The target is tRNA-specific adenosine deaminase from Pseudomonadota.

Target sequence: MGVDPLIDEKWMALAIEQAKQAQEVDEMPVGAILVQNNQLISSAHNQPISNNDPTAHAEIQLLRAAGKQLNNYRLSGTVLYVTLEPCAMCLGAIVHARISCVVFGAYDQKSGVCGSCIDLPNSQCFNHSINIQGGILANKCKELLQKFFKKKRKKTEK

Starting nanobody, numbered sequentially along the chain: EVQLLESGGGEVQPGGSLRLSCAASGFTVSTNIMSWYRQAPGKQREWVSTIFRSGITDYAESVKGRFTISRDNAKNTLYLQMSSLRAEDTAVYYCAKAKSPTFVVNDPNNYYWGQGTLVTVKP

Co-folded model of the target and the binder:
């Protein structure tokens, strides 16, 4: 995680690009990017419907692909950018992957565990600290979700 | 069918410039993640630059400030403008299309590849 907000906004903009691609295939528009040394390592978007896999969140897809390619489940020194506050499952995976920093966009009042529903990173349940920052391009991230849920409501009414 | 045809390689003196082109068919360049890679003799293929659907670009540190990735949507063509060329830039340059937005940059199975074009920077 850089101290330069323009760098964080660049990477979040790429995560948003991934979220838009999820939307194109009728998935909840959540995207994620993994960065090391200011270079993109991996990207992914939400795919649980497409994959018939309840664990196929953007973060999980990202971590699996990166770990396999790097031949290492420890992804130390990396920053994970995701358009929506991580849920409990994804935070657990992020901790196991030894991610140094998570930067997220929109807060998730329903399922977010990085300050919304609960603040799991600041619990004493983890053996190491993880640096977490939310709110980067939050309005753009929130707008995508709102458009997606508005569109789904209209399909249900028909 | 995805097809990628690189051109524009050749011999150049140190400090010189070249523009590589990649003519694409079977898909639209502007709606896909496009990259350039290079492979020097006896070395692994290495990433050079990427242009994303949004137009955001990224570069390997070794070429930053010297190379510029771009695209011409009307011609469905990807470009790499290379300047201040050095002997270590000698390689076969490949155009690559990401197969999916979900990918790992350094995994060659994540891309469709062109045939390559040779750039030789004289010692």
């Amino acid at each position: 995680m850089g101290v330069d907000p323009l760098i964080d906004e660049k990477w979040m903009a790429l995560a948003i690009e991934q979220a838009k691609q999820a939307q194109e295939v009728d998935e909840m528009p959540v995207g994620a990017i993994l960065v090391q040394n200011n270079q993109l390592i991996s990207s992914a978007h939400n795919q649980p419907i497409s994959n018939n896999d309840p664990t196929a969140h953007a973060e999980i897809q990202l971590l699996r692909a990166a770990g396999k390619q790097l031949n290492n489940y420890r992804l130390s020194g990396t920053v994970l950018y995701v358009t929506l506050e991580p849920c409990a499952m994804c935070l657990g995976a992020i901790v196991h992957a030894r991610i140094s920093c998570v930067v997220f966009g929109a807060y998730d009042q329903k399922s977010g565990v990085c300050g919304s529903c609960i603040d799991l990173p600041n619990s004493q349940c983890f053996n190491h600290s993880i640096n977490i920052q939310g709110g980067i391009l939050a309005n753009k991230c929130k707008e995508l979700l709102q458009k997606f849920f508005k569109k789904k409501r209209k399909k249900t009414e028909k | 069918e995805v097809q990628l045809l690189e051109s524009g390689g050749g011999e150049v003196q140190p400090g010189g410039s070249l523009r590589l082109s990649c003519a694409a068919s079977g898909f639209t360049v502007s709606t896909n993640i496009m990259s350039w890679y290079r492979q020097a003799p006896g070395k692994q293929r290495e990433w050079v630059s990427t242009i994303f659907r949004s137009g955001i670009t990224d570069y390997a540190e070794s070429v930053k400030g010297r190379f510029t990735i771009s695209r011409d949507n009307a011609k469905n063509t990807l470009y790499l403008q290379m300047s201040s060329l050095r002997a270590e830039d000698t390689a076969v340059y490949y155009c690559a299309k990401a197969k999916s937005p979900t990918f790992v940059v350094n995994d060659p199975n994540n891309y469709y590849w062109g045939q390559g074009t040779l750039v030789t920077v004289k010692p």

All structures and changes in binding described here are computed predictions, not laboratory measurements.

## Trial 1

The binder's Phe103 hydrogen-bonds through its backbone to target Ser42 and Ser43, while its Val105 rests against target Leu40 and Ile41. What follows from mutating Phe103 to Tyr and Val105 to Phe?

Predicted affinity falls sharply, and the starting design remains the incumbent. The variant has no reliable placement on the target. Extra bulk may disrupt the backbone pairing along this part of CDR3, though either mutation could be responsible.

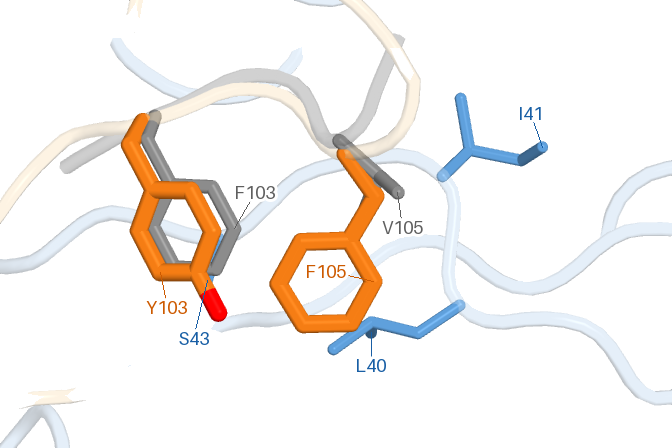
Phe103 to Tyr and Val105 to Phe, with old side chains gray, new ones orange, and target Leu40, Ile41 and Ser43 blue. Throughout, dashed lines are the polar contacts of just the one model drawn; the text follows the consensus of the predictions, so the two can differ.

## Trial 2

Binder Arg53 contacts target Glu17, Gln21 and Glu24, Asp58 forms a salt bridge with target Lys10, and Val105 touches target Leu40 and Ile41. How do Arg53 to Lys, Asp58 to Leu and Val105 to Ile fare?

The variant ranks better and becomes the incumbent. Lys53 keeps the salt bridge to Glu24 but loses Gln21, and Ile105 retains valine's contacts. Leu58 trades its predecessor's salt bridge for packing against target Trp11, Leu14 and Leu40. Covering that hydrophobic patch plausibly helps, although no mutation is tested alone.

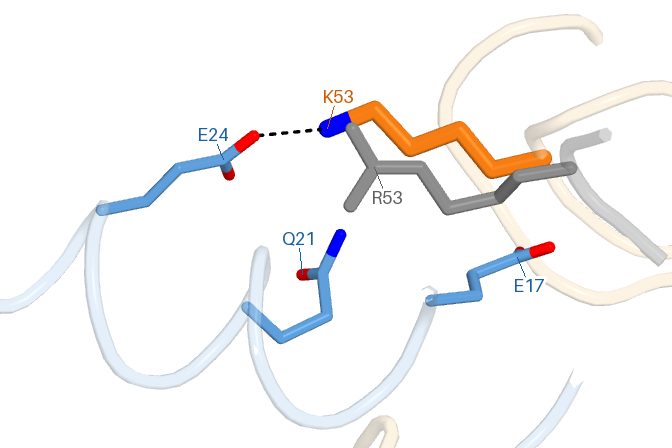
Arg53 to Lys beside target Glu17, Gln21 and Glu24.

## Trial 3

Binder Ile105 lies against target Leu40 and Ile41, and the backbone of Asn106 bonds to target Gln69. What do Ile105 to Val and Asn106 to Arg do?

The pair is predicted to be very damaging. Both positions keep their contacts and Arg106 adds packing against Gln69, while binder Trp47 loses target Gln39. These small differences do not explain so large a drop.

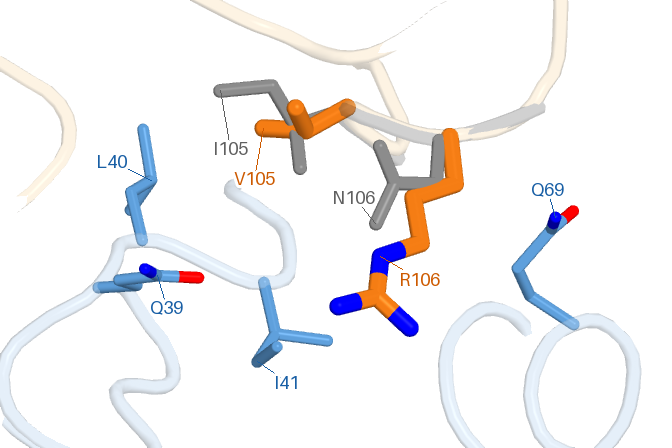
Ile105 to Val and Asn106 to Arg, with target Gln39, Leu40, Ile41 and Gln69.

## Trial 4

Binder Ile56 touches target Ala13 and Leu14, and Asn106 has its backbone bond to target Gln69. Where do Ile56 to Leu and Asn106 to Thr leave the design?

It ranks far worse than the incumbent. Thr106 preserves the bond, but Leu56 reaches only Leu14, and binder Trp47 again parts from target Gln39. Altered side-chain branching at either position may spoil the local fit.

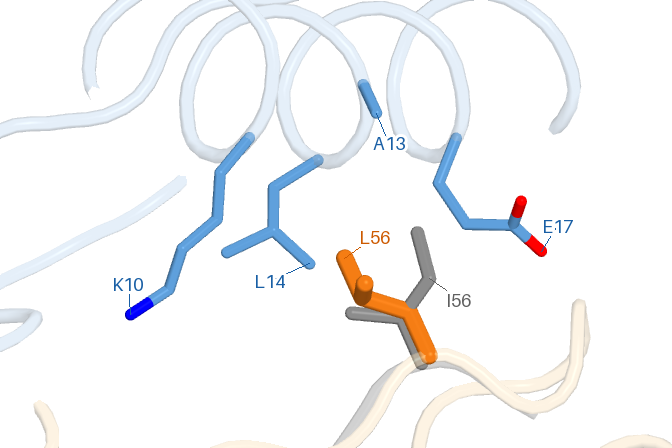
Ile56 to Leu near target Lys10, Ala13, Leu14 and Glu17.

## Trial 5

In CDR3, Pro101 meets target Gln21, Ser43 and His45. Binder Phe103 and Ile105 both touch target Leu40 and pair with the target backbone at Ser43 and Ile41, respectively. What happens with Pro101 to His, Phe103 to Arg and Ile105 to Phe?

Predicted affinity falls steeply, and no dependable binding arrangement emerges. Freeing the proline backbone, placing a charge beside Leu40 and enlarging residue 105 could each unsettle the loop.

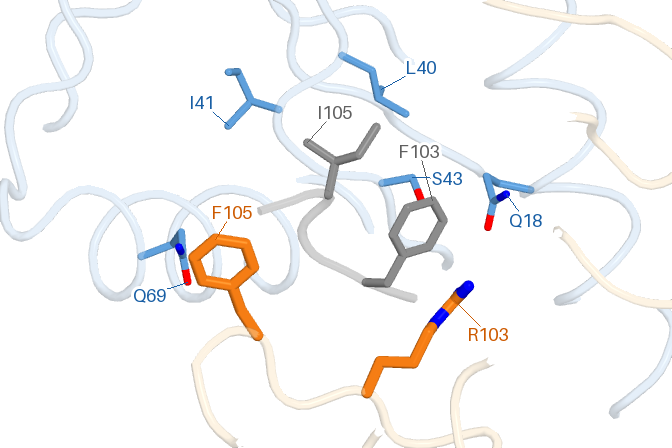
Phe103 to Arg and Ile105 to Phe, overlaid on the incumbent's pose near target Leu40, Ile41 and Ser43.

## Trial 6

Neither Ala98 nor Ser100 of the binder makes lasting contact with the target. What is the effect of Ala98 to Val and Ser100 to Gly?

Predicted affinity rises, and both mutations are carried forward. The new residues also lack steady contacts, but their neighbours change partners. Binder Pro101 exchanges target Gln21 for Gln18 and Gln47, and binder Thr102 gains a hydrogen bond to Gln47. The benefit probably comes indirectly, through the shape of CDR3.

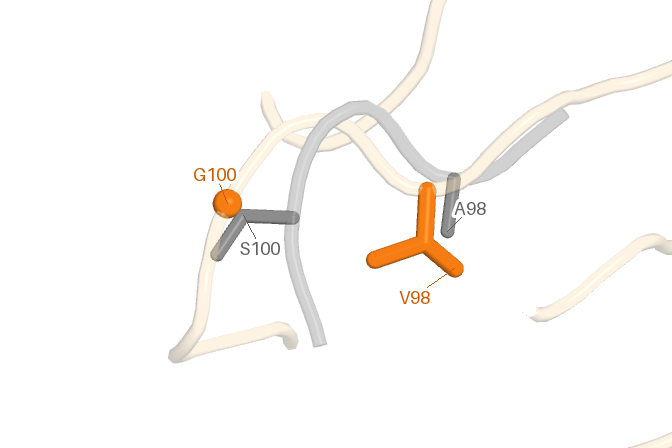
Ala98 to Val and Ser100 to Gly, with no target residue near enough to draw.

## Trial 7

Binder Lys53 engages target Glu17 and Glu24, Pro101 meets target Gln18, His45 and Gln47, and Phe103 lies on target Leu40 and Ser43. How do Lys53 to Glu, Pro101 to Asn and Phe103 to Leu compare?

The variant ranks worse. Asn101 and Leu103 keep much of the local contact, but Glu53 touches only target Gln21, and binder Ser54 loses its hydrogen bonds to Glu17. Repulsion between Glu53 and the two target glutamates is a plausible contributor.

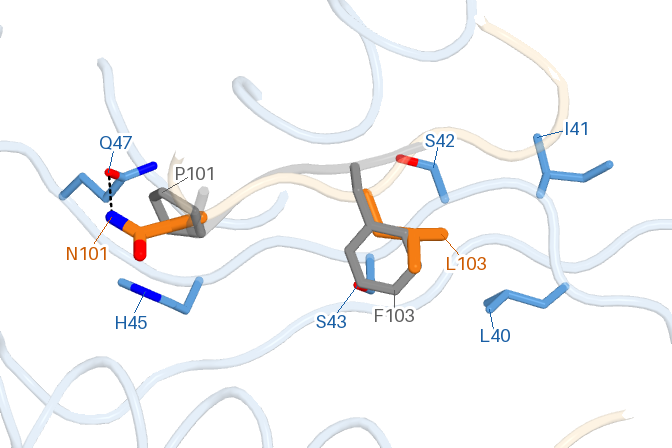
Pro101 to Asn and Phe103 to Leu, with target Leu40, Ser42, Ser43, His45 and Gln47.

## Trial 8

The incumbent's Lys53 touches target Glu17 and forms a salt bridge with Glu24, whereas its Tyr111 has no stable target contact. What comes of Lys53 to Ile and Tyr111 to Phe?

Together they are predicted to be advantageous, giving a new incumbent. Ile53 gives up the salt bridge, keeps the backbone bond to Glu17 and nestles against target Glu17 and Gln21. The carbon stems of these polar residues may suit a hydrophobic partner, though Phe111 could also contribute indirectly.

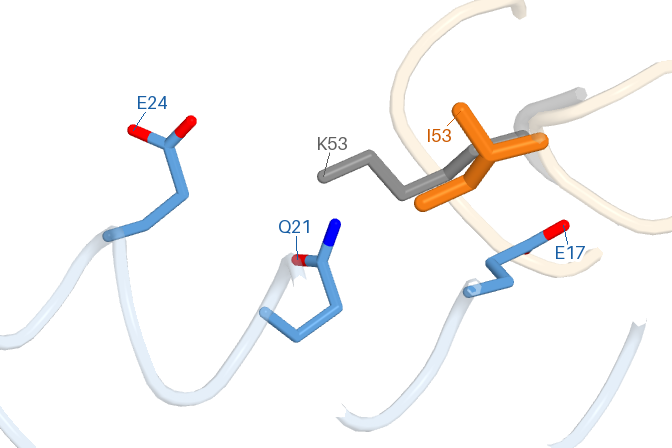
Lys53 to Ile alongside target Glu17, Gln21 and Glu24.

## Trial 9

Binder Pro101 sits against target His45 and Gln47, and Asp107 against target Gln69. How does the design respond to Pro101 to Gly and Asp107 to Ser?

It ranks far worse. Both smaller residues merely graze the target. Lost packing is a likely cause, perhaps compounded by replacing a rigid ring with flexible glycine.

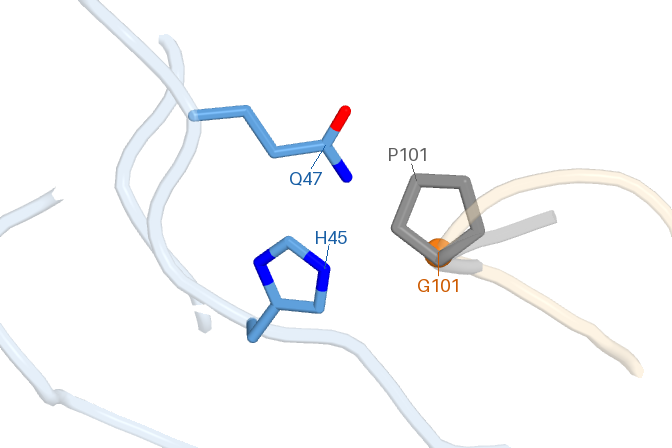
Pro101 to Gly beside target His45 and Gln47.

## Trial 10

Binder Ser54 hydrogen-bonds to target Glu17, Ile105 contacts target Leu40 and Ile41, and Asp107 touches target Gln69. What results from Ser54 to Phe, Ile105 to Leu and Asp107 to Ser?

Predicted affinity falls. Phe54 lies against target Glu17 and Lys20 but cannot make serine's side-chain hydrogen bond. Leu105 shifts from Leu40 toward target Gln39, and binder Thr102 loses target Ala44 and Gln47. These losses seem to outweigh a new bond from Ser107 to Gln69.

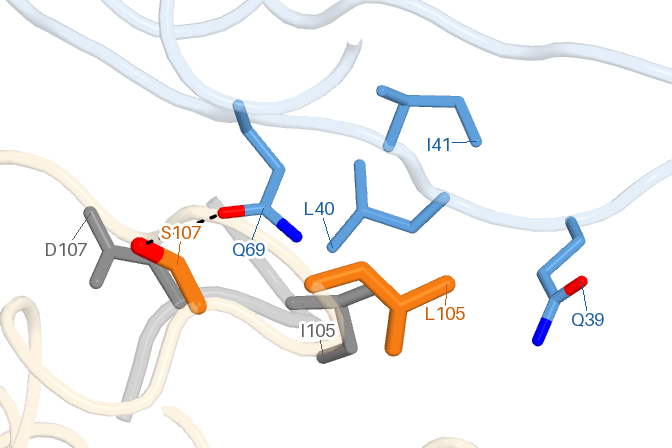
Ile105 to Leu and Asp107 to Ser, with target Gln39, Leu40, Ile41 and Gln69.

## Trial 11

Binder Ser54 bonds to target Glu17, Pro101 meets target His45 and Gln47, and Val104 fits among target Ser42, Ala65 and Gln69. What about Ser54 to His, Pro101 to Thr and Val104 to Trp?

The combination is predicted to be severely damaging, and the complex is too uncertain for its contacts to be read. Tryptophan may be too large for valine's niche, but the other mutations could share the blame.

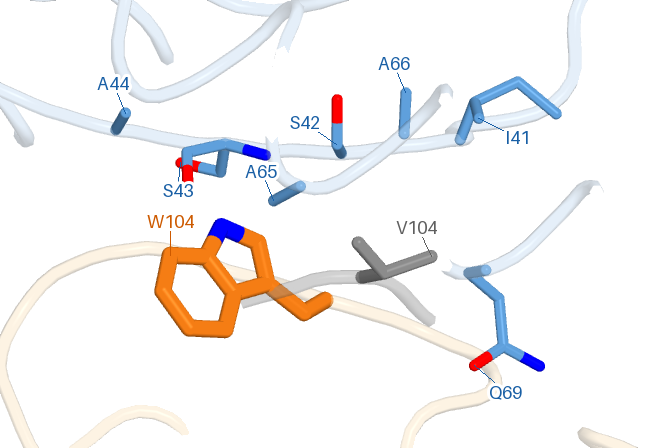
Val104 to Trp, superimposed on the incumbent's pose near target Ser42, Ala65 and Gln69.

## Trial 12

Binder Thr102 touches target Ala44 and bonds to Gln47, while Phe103 covers target Leu40 and Ser43. How do Thr102 to Ser and Phe103 to Ser rank?

They rank far worse, with no trustworthy position found for the binder. Serine can in principle make the same backbone bonds, so the lost methyl group and aromatic ring may supply packing that holds the loop in place.

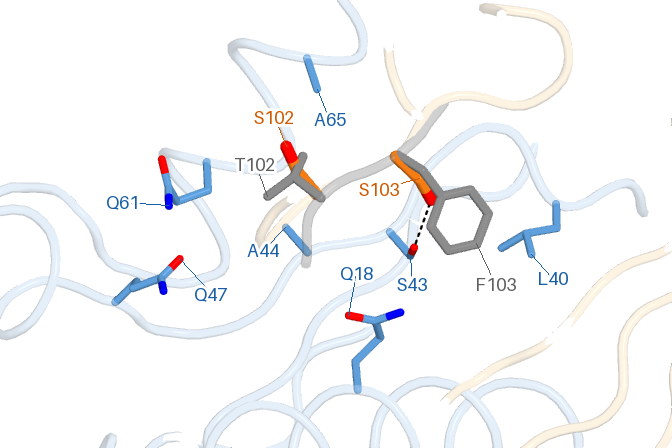
Thr102 to Ser and Phe103 to Ser near target Leu40, Ser43, Ala44 and Gln47.

## Trial 13

Binder Leu58 covers target Trp11, Leu14 and Leu40, Pro101 touches target His45 and Gln47, and Asn110 has no regular target partner. What do Leu58 to Asp, Pro101 to Ala and Asn110 to Ser bring?

Predicted affinity falls. Asp58 recovers the salt bridge with target Lys10 but leaves the hydrophobic patch. Ala101 retains proline's partners and adds a backbone bond to target Gln18, while binder Thr102 loses its bond to Gln47. As in trial 2, the patch appears to be worth more than the salt bridge.

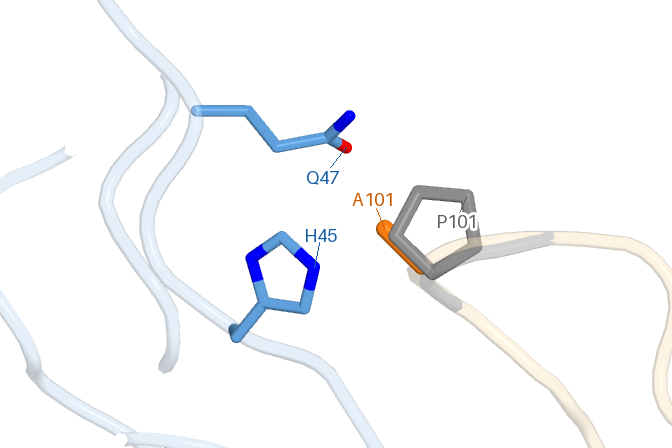
Pro101 to Ala next to target His45 and Gln47.

## Trial 14

Binder Ile53 rests on target Glu17 and Gln21, and Leu58 on the target's hydrophobic patch. What is expected of Ile53 to Leu and Leu58 to Gly?

This pair is predicted to be highly damaging. Leu53 keeps only the backbone bond to Glu17, and Gly58 makes no persistent contact. Losing packing at two CDR2 positions probably accounts for the decline.

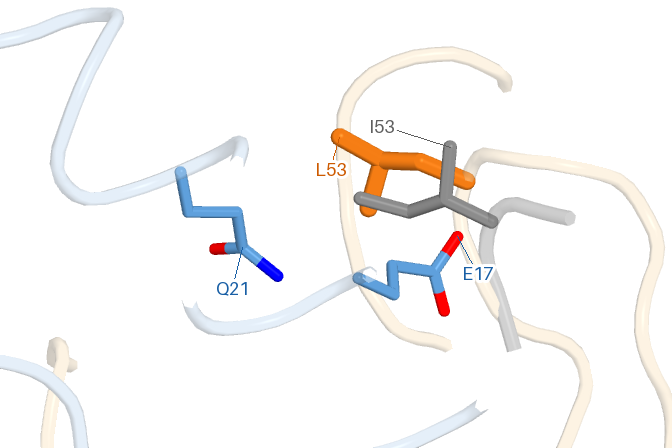
Ile53 to Leu beside target Glu17 and Gln21.

## Trial 15

Binder Thr57 only brushes target Lys10, and Asn106 bonds through its backbone to target Gln69. How do Thr57 to Tyr and Asn106 to Ser perform?

They are predicted to be tolerated: the ranking is about level, and the incumbent stays. Tyr57 gains a backbone bond to Lys10, and Ser106 keeps the one to Gln69. Neither bond uses the binder's side chain, which may explain the small effect, although the variants with Arg106 or Thr106 kept the Gln69 bond too and ranked far worse.

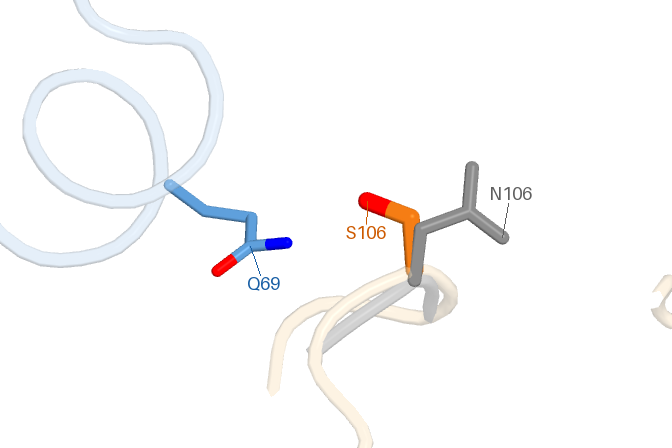
Asn106 to Ser with target Gln69.

## What the target wants

The best design comes from trial 8 and ranks far better than the start. Its net mutations are Arg53 to Ile, Asp58 to Leu, Ala98 to Val, Ser100 to Gly, Val105 to Ile and Tyr111 to Phe.

Final sequence: EVQLLESGGGEVQPGGSLRLSCAASGFTVSTNIMSWYRQAPGKQREWVSTIFISGITLYAESVKGRFTISRDNAKNTLYLQMSSLRAEDTAVYYCAKVKGPTFVINDPNNFYWGQGTLVTVKP

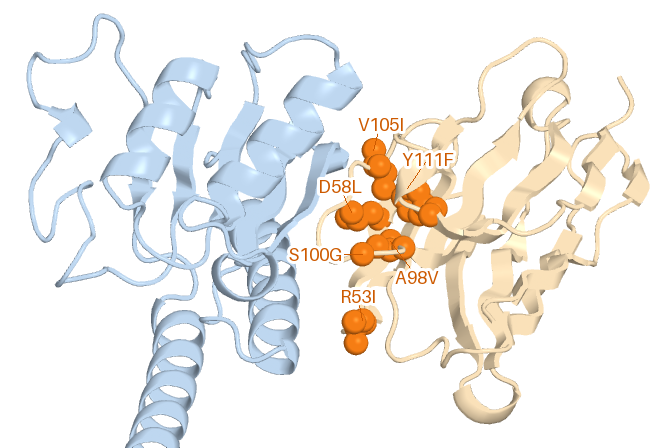
The final complex, with the target pale blue, the binder pale orange and side chains that differ from the start as orange spheres.

Because mutations always come in groups, preferences at single positions are inferences. In CDR2, the predictions favor hydrophobic side chains along a target helix: Phe52 and Ile56 on target Leu14, Ile53 on target Glu17 and Gln21, and Leu58 on target Trp11, Leu14 and Leu40. A small hydrogen-bond donor, Ser54, suits target Glu17.

In CDR3, they favor aromatic Phe103 and branched Ile105, which cover target Leu40 and pair with the target backbone at Ser43 and Ile41. Rigid Pro101 suits target His45 and Gln47, Thr102 offers Gln47 a hydroxyl, and compact Val104 fits beside target Ala65. Binder Asn106 and Asp107 hold target Gln69, while Val98 and Gly100 appear to shape the loop.

The predictions disfavor acidic residues at binder positions 53 and 58, bulky rings at 54, 104 and 105, and stripping back the side chains at 58 or 101 to 103. Even leucine in place of isoleucine appears only in variants that rank worse. Overall, they favor closely fitted packing around intact backbone hydrogen bonds, even at the cost of salt bridges.